The surface we are covering belongs to an archaeal protein with an AsnC-type helix-turn-helix domain. It consists of a helix bearing both greasy and charged side chains, a strand alongside it, and neighbouring loops. Our binder has 68 residues and three helices.

Here is the target: MKGFLDERDAAILTALKRDGRASTADIARKTRLPRVTVHDRIKKMRERGVIRGFTALEDYKKTGLPVTAFVFASYAQGQGVSQRKAALNASKVEGVCEAHLVSGEWDLLLKVRGASMEAIGSLVIDRLRAVPGIAKTLTVACFDTVNEEF

And here is the starting binder: SEELRALVREFLRVAREDLNIVFSEELVLKFLDQEPNEEAALRYIRKQIRFFEERGREDRRRRRRRSS

In silico complex, binder last:
Amino acid sequence: MKGFLDERDAAILTALKRDGRASTADIARKTRLPRVTVHDRIKKMRERGVIRGFTALEDYKKTGLPVTAFVFASYAQGQGVSQRKAALNASKVEGVCEAHLVSGEWDLLLKVRGASMEAIGSLVIDRLRAVPGIAKTLTVACFDTVNEEF
Amino acid sequence: SEELRALVREFLRVAREDLNIVFSEELVLKFLDQEPNEEAALRYIRKQIRFFEERGREDRRRRRRRSS
Repeated sequence: MKGFLDERDAAILTALKRDGRASTADIARKTRLPRVTVHDRIKKMRERGVIRGFTALEDYKKTGLPVTAFVFASYAQGQGVSQRKAALNASKVEGVCEAHLVSGEWDLLLKVRGASMEAIGSLVIDRLRAVPGIAKTLTVACFDTVNEEF
Repeated sequence: SEELRALVREFLRVAREDLNIVFSEELVLKFLDQEPNEEAALRYIRKQIRFFEERGREDRRRRRRRSS
């Protein structure tokens, strides 16, 4: 876990995760590091790809996508696509937020969001099941999200 | 109402049995609560049932075409 980050980089990342708009001065104060050190370490982490970018965290209920669901899918060989390619193609469908290759009974796990139960239905039946290499699906809709890491 | 509750259960059954999509009563009720009155709520849930029944029929036709 910390084998790729020293304690200073970890502290800087923690401050940024709490407030991605925090200034170098604010981070330096919170981490008790010199501003130059904070600046240089953030620059280095960006160059190395440790920090992949910055984004806004939205409340999906307020932005019109109140329904979250998880879609388990099986992979079918013989469709001219690899399992990884099928997952990548599924991930490009509008409404798919995450796509994972998983172990166990199922092969793919997708996180999806939509405006309504109809939107989830259309996404799964009309779009995801049409992706080459995706065969069976089991969809479980969330009625509440208690916690979610960004 | 009892009619509304029965239709909610029918919707949940159709989605699960025909399409393997699991909604909850809680989620359905959240959408029904957005309707201005019971008549509108009944229209909404009946529309949902028809929508998912139609998708179930189309999905079964598509799977038969794709089966080896």

The binder's first loop pairs with the target's strand at Thr139 and Ala141. Several binder side chains gather around target Met117, while its third helix faces target Asp126 and Arg129. Every structure and outcome here is computed, and none has been checked by experiment. Mutations are always in the binder, and the starting design is our first running best.

## Mutant 1

If we change Asn20 to Leu, Leu27 to Thr, Lys47 to Arg and Arg63 to Glu, the binder is predicted to bind far less strongly. No reliable complex emerges. Leucine cannot reproduce Asn20's side-chain hydrogen bond to the backbone of target Thr137, and threonine offers less nonpolar surface than Leu27 did to target Met117 and Phe143. Either loss could matter.

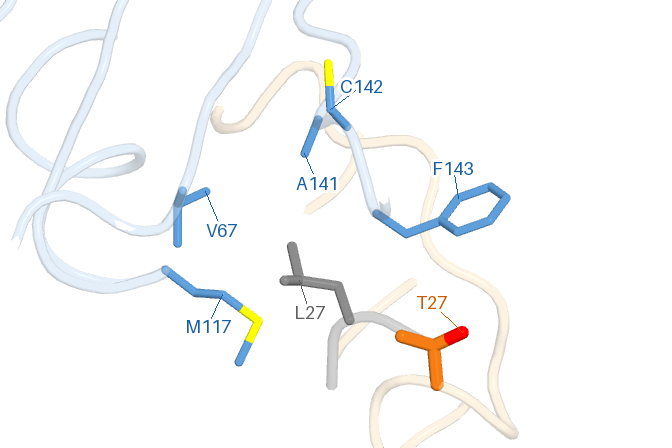
Leu27 to Thr, overlaid on the earlier pose near target Met117 and Phe143, with the old side chain gray, the new one orange and target residues blue. Each close-up shows one of several predicted models, with close polar atoms joined by dashes; the text follows the consensus of the predictions, so the two can differ.

## Mutant 2

The binder with Asp59 to Glu and Arg64 to Ala should bind about as avidly as the running best. Asp59 rests against target Ile125 and forms a salt bridge with Arg129; the longer glutamate only grazes Arg129. That bridge therefore seems dispensable. Position 64 has no lasting contact either way.

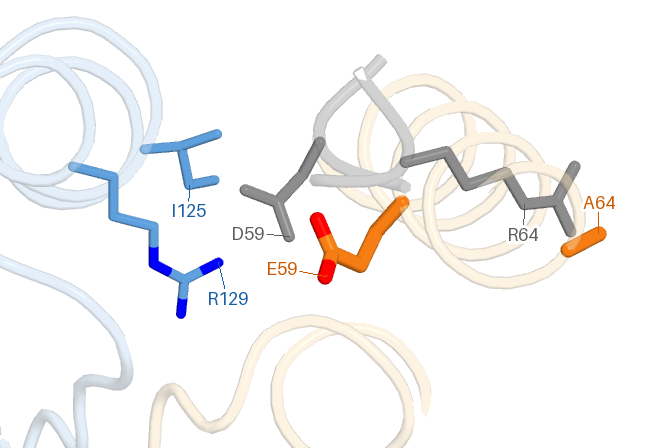
Asp59 to Glu and Arg64 to Ala, with target Ile125 and Arg129.

## Mutant 3

After Asn20 to Lys, Phe23 to Val, Leu27 to Lys and Gln48 to Leu, the binder likely binds much more loosely. Its placement becomes uncertain. Phe23 and Leu27 both cover target Met117, so shrinking one and charging the other plausibly spoils a hydrophobic cluster, although we cannot separate the four mutations.

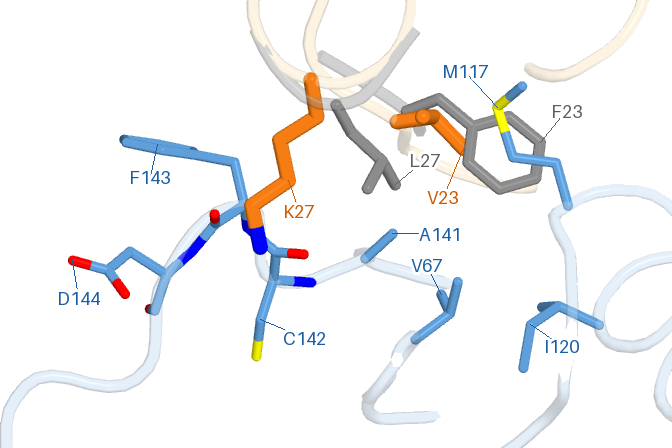
Leu27 to Lys and Phe23 to Val, overlaid on the earlier pose near target Met117, Ala141 and Phe143.

## Mutant 4

In the mutant with Ile21 to Val, Lys30 to Tyr, Phe51 to Arg and Phe52 to Leu, the predicted hold on the target is far weaker. We get no trustworthy pose. Ile21 lies against target Val124, Ile125 and Thr139, and the two phenylalanines cover the target helix around Glu118. Thinning both patches together may be too much.

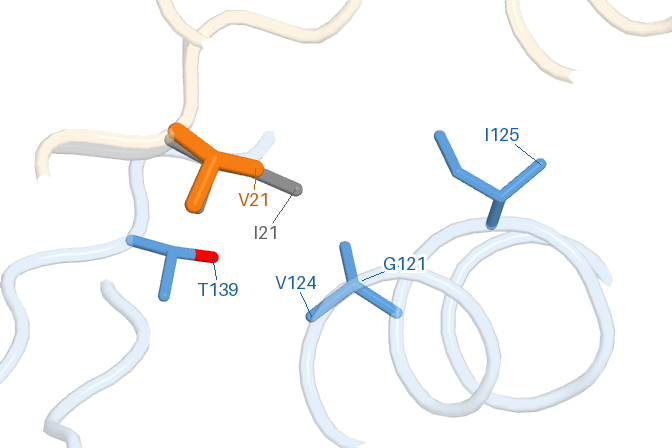
Ile21 to Val, with target Val124, Ile125 and Thr139.

## Mutant 5

Once Val22 to Ile and Lys30 to Gln are introduced, the modelled interaction persists essentially unaltered. Ile22 leans on target Leu138 instead of Val140 and keeps its backbone hydrogen bonds to Thr139 and Ala141. Gln30 preserves the hydrogen bond to the backbone of target Phe143 and removes a positive charge near target Lys61, without evident gain.

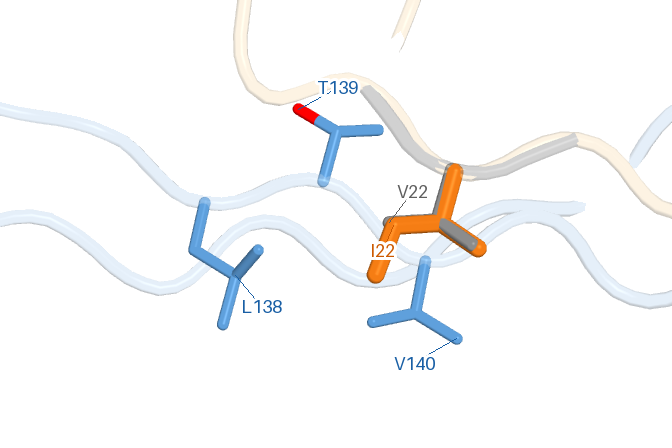
Val22 to Ile, with target Leu138, Thr139 and Val140.

## Mutant 6

If we change Glu17 to Asp and Arg55 to Lys, the binder is predicted to bind more strongly. Lys55 retains the salt bridge to target Asp126 and now also nestles against that residue and Ser122. This closer fit may explain the gain, even though binder Glu58 now approaches the like-charged Asp126. Position 17 stays off the interface, but could contribute indirectly. We carry both mutations forward in a new running best.

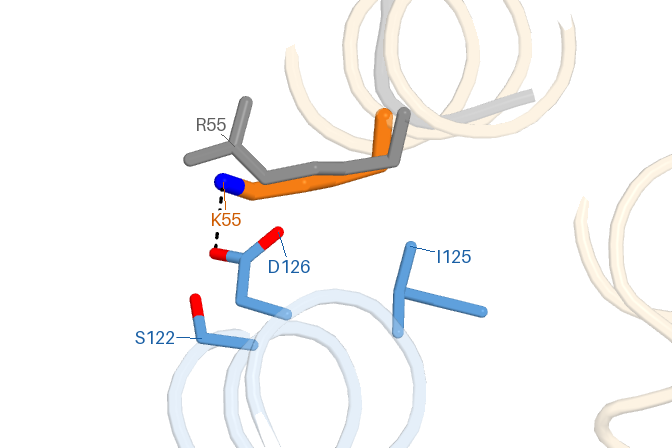
Arg55 to Lys, with target Ser122, Ile125 and Asp126.

## Mutant 7

The binder with Leu19 to Arg, Ser24 to Ile, Phe52 to Leu and Glu58 to Asp should bind far less avidly than the running best. No dependable arrangement is found. Arginine brings charge to where Leu19 meets target Ile125, close to the positive Arg129. Meanwhile, we lose the Phe52 ring from target Met117, Glu118 and Gly121. Both are reasonable suspects.

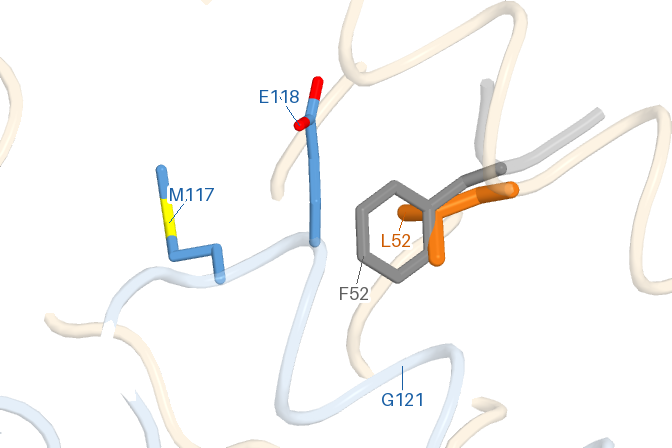
Phe52 to Leu, overlaid on the earlier pose near target Met117, Glu118 and Gly121.

## Mutant 8

After Glu35 to Gln and Arg63 to Glu, the binder likely binds as before. Reversing the charge at 63 should relieve repulsion from target Arg129, but the glutamate finds no steady partner, and position 35 has none either. This suggests that mutant 1's trouble involves its other mutations.

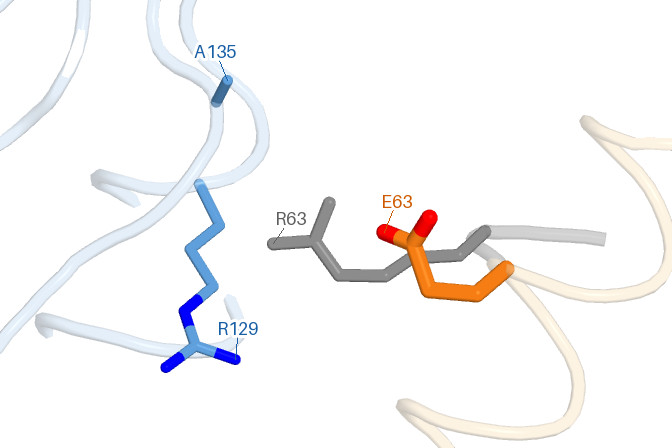
Arg63 to Glu, with target Arg129 and Ala135.

## Mutant 9

In the mutant with Asp59 to Tyr and Arg62 to Lys, the computed hold is about unchanged. Tyr59 gives up the salt bridge but lies against target Ile125 and Arg129. Lys62 only brushes target Asp126, losing arginine's salt bridge there and its hydrogen bond to the Ile125 backbone. This end of the interface looks forgiving.

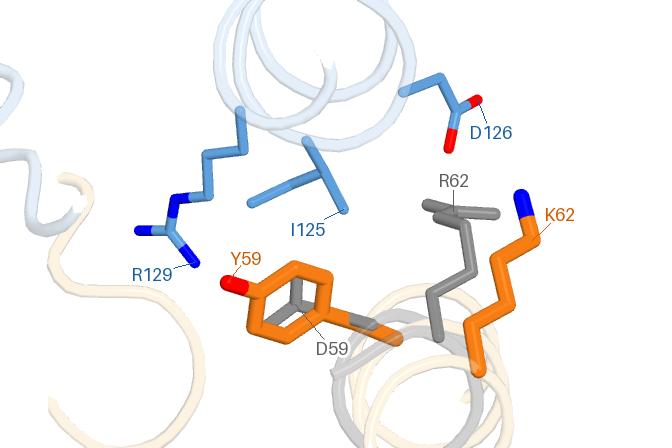
Asp59 to Tyr and Arg62 to Lys, with target Ile125, Asp126 and Arg129.

## Mutant 10

Once Phe52 to Ser and Arg63 to Tyr are introduced, the predicted interaction weakens sharply. The binder has no convincing pose. Since position 63 has already tolerated a charge reversal, suspicion falls on the small, polar serine, which could leave target Met117 and Gly121 poorly covered.

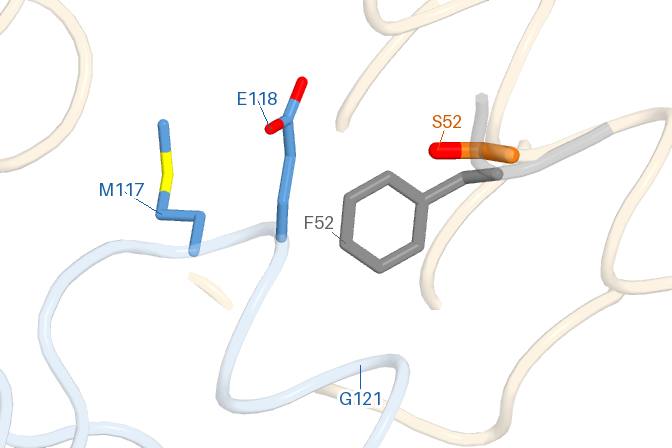
Phe52 to Ser, overlaid on the earlier pose near target Met117, Glu118 and Gly121.

## Mutant 11

If we change Val22 to Ile, Asp59 to Glu, Arg60 to Ala and Arg63 to Gln, the binder is expected to bind about as strongly. Ile22 again shifts to target Leu138 with the strand pairing intact, and here Glu59 does bridge to target Arg129. Neither Ala60 nor Gln63 makes a lasting contact.

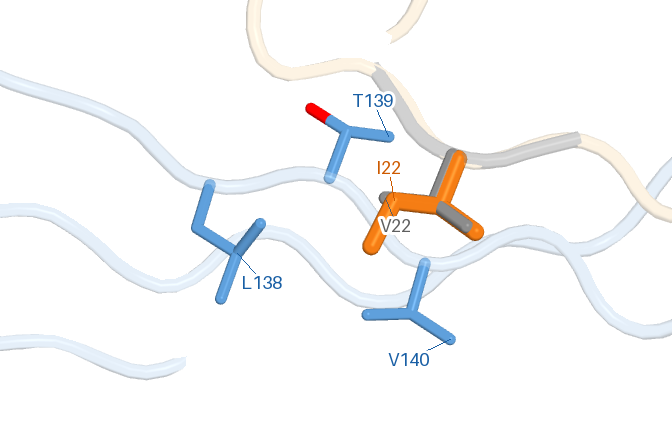
Val22 to Ile, with target Leu138, Thr139 and Val140.

## Mutant 12

The binder with Asn20 to Gln, Val22 to Phe, Glu26 to Arg and Phe52 to Val should bind about as avidly as the running best. Gln20 hydrogen-bonds to target Arg129 instead of Thr137, Phe22 spans target Leu138 and Val140, and Arg26 stays against target Phe143.

Notice that Val52 loses the ring's contacts, and Ile21 leaves target Ile125. However, binder Phe51 now reaches target Gly121, and binder Phe23 reaches target Ile120. The added aromatic packing may compensate.

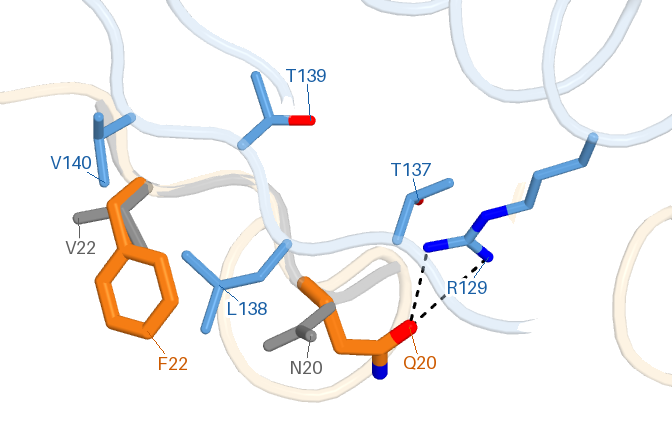
Val22 to Phe and Asn20 to Gln, with target Arg129, Thr137, Leu138 and Val140.

## Mutant 13

After Phe11 to Asn, Phe23 to Leu, Phe52 to Leu and Arg66 to Leu, the binder likely binds far more loosely. We cannot place it with confidence. All three phenylalanines touch target Met117, whereas Arg66 is peripheral, so dismantling the aromatic shell around that methionine is the natural explanation.

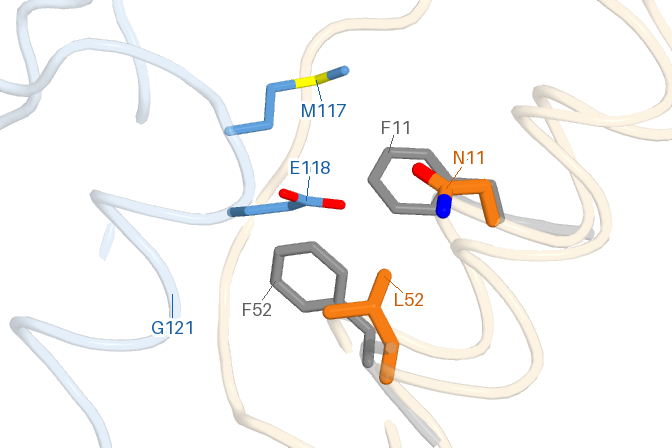
Phe52 to Leu and Phe11 to Asn, overlaid on the earlier pose near target Met117, Glu118 and Gly121.

## Mutant 14

In the mutant with Val22 to Lys and Lys30 to Leu, the predicted hold is weaker. Lys22 keeps the strand pairing and lies across target Leu138 and Val140, though its charge may suit them poorly. Leu30 cannot donate the hydrogen bond to target Phe143 that lysine and glutamine both supply. Binder Ile21 also loses target Val124, while Phe23 gains target Ile120. Either mutation could be responsible.

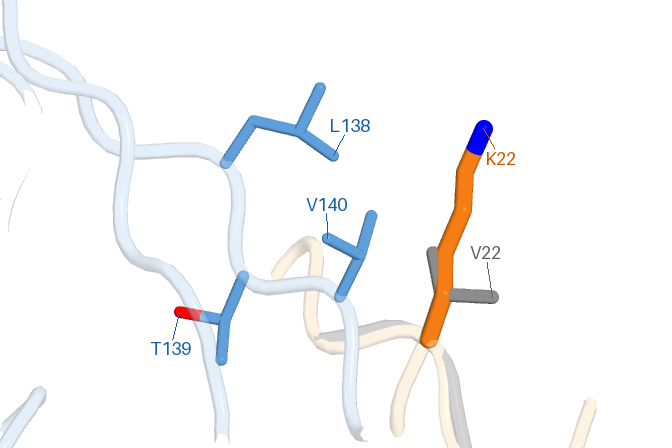
Val22 to Lys, with target Leu138, Thr139 and Val140.

## Mutant 15

Once Phe52 to Leu and Arg63 to Gln are introduced, the modelled interaction weakens. Leu52 makes no steady contact, Ile21 slips off target Val124 and Ile125, and binder Gln48 loses a hydrogen bond to target Glu118. Gln63 is tolerated in mutant 11, which points to the missing ring, here without the compensating contacts of mutant 12.

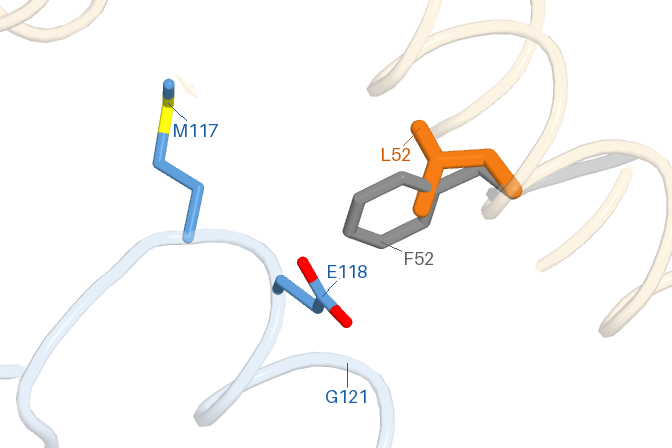
Phe52 to Leu, with target Met117, Glu118 and Gly121.

## Mutant 16

If we change Leu27 to Phe and Phe51 to Trp, the binder is predicted to bind less strongly. Both larger side chains add contacts: Phe27 with target Val67, and Trp51 with target Gly121 and Ser122. Binder Lys55 also reaches target Ile125. But Ile21 loses target Val124, Phe31 loses target Ser116, and Lys30 loses its hydrogen bond to target Phe143. The extra bulk seems to displace its neighbours.

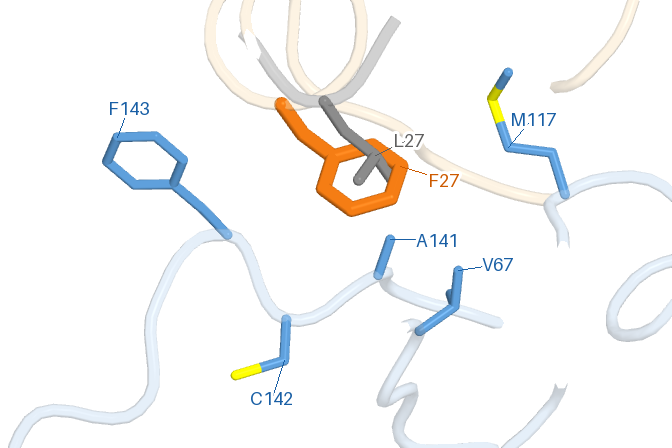
Leu27 to Phe, with target Val67, Met117 and Phe143.

## Mutant 17

The binder with Glu2 to Arg, Val22 to Ile, Glu26 to Gln and Leu29 to Asn should bind more avidly than the running best. Ile22 moves to target Leu138, as in two mutants that showed no gain. Gln26 stays against target Phe143, binder Ser24 loses that contact, and positions 2 and 29 remain off the interface. The contacts do not explain the improvement. All four mutations are kept.

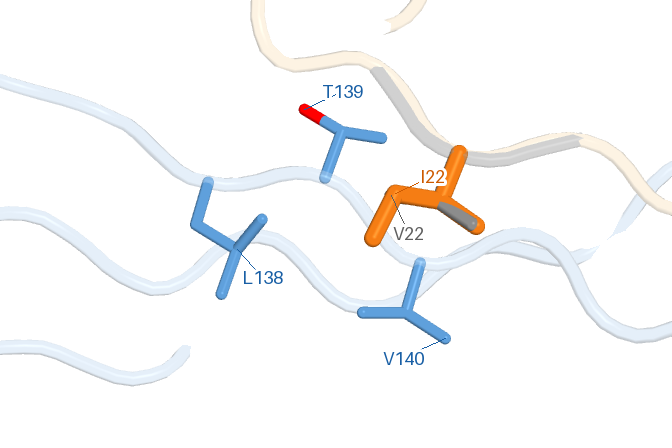
Val22 to Ile, with target Leu138, Thr139 and Val140.

## What this target asks of a binder

Our best design overall combines the mutations of mutants 6 and 17, with a confidently predicted interface that improves on the start.

Its sequence is: SRELRALVREFLRVARDDLNIIFSEQLVNKFLDQEPNEEAALRYIRKQIRFFEEKGREDRRRRRRRSS

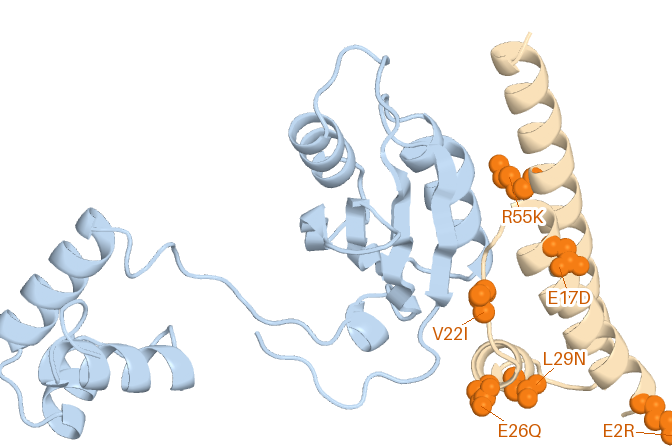
The final complex, with the target pale blue, the binder pale orange and side chains that differ from the start as orange spheres.

The predictions favor a hydrophobic shell around target Met117, including binder Phe11, Phe23, Leu27, Phe31 and Phe52. Avoid making it polar, shrinking Phe52 without compensation, or enlarging Leu27 and Phe51 together.

They also favor keeping the backbone of binder positions 20 and 22 paired with the target strand, with Leu19 and Ile21 against target Ile125. The designs that hold up have an amide at 20, a nonpolar side chain at 22, and a hydrogen-bond donor at 30 for the backbone of target Phe143. Lysine at 55 appears to suit target Asp126. Binder positions 59, 62 and 63 allow more variety, and adjusting their charges brings no predicted gain.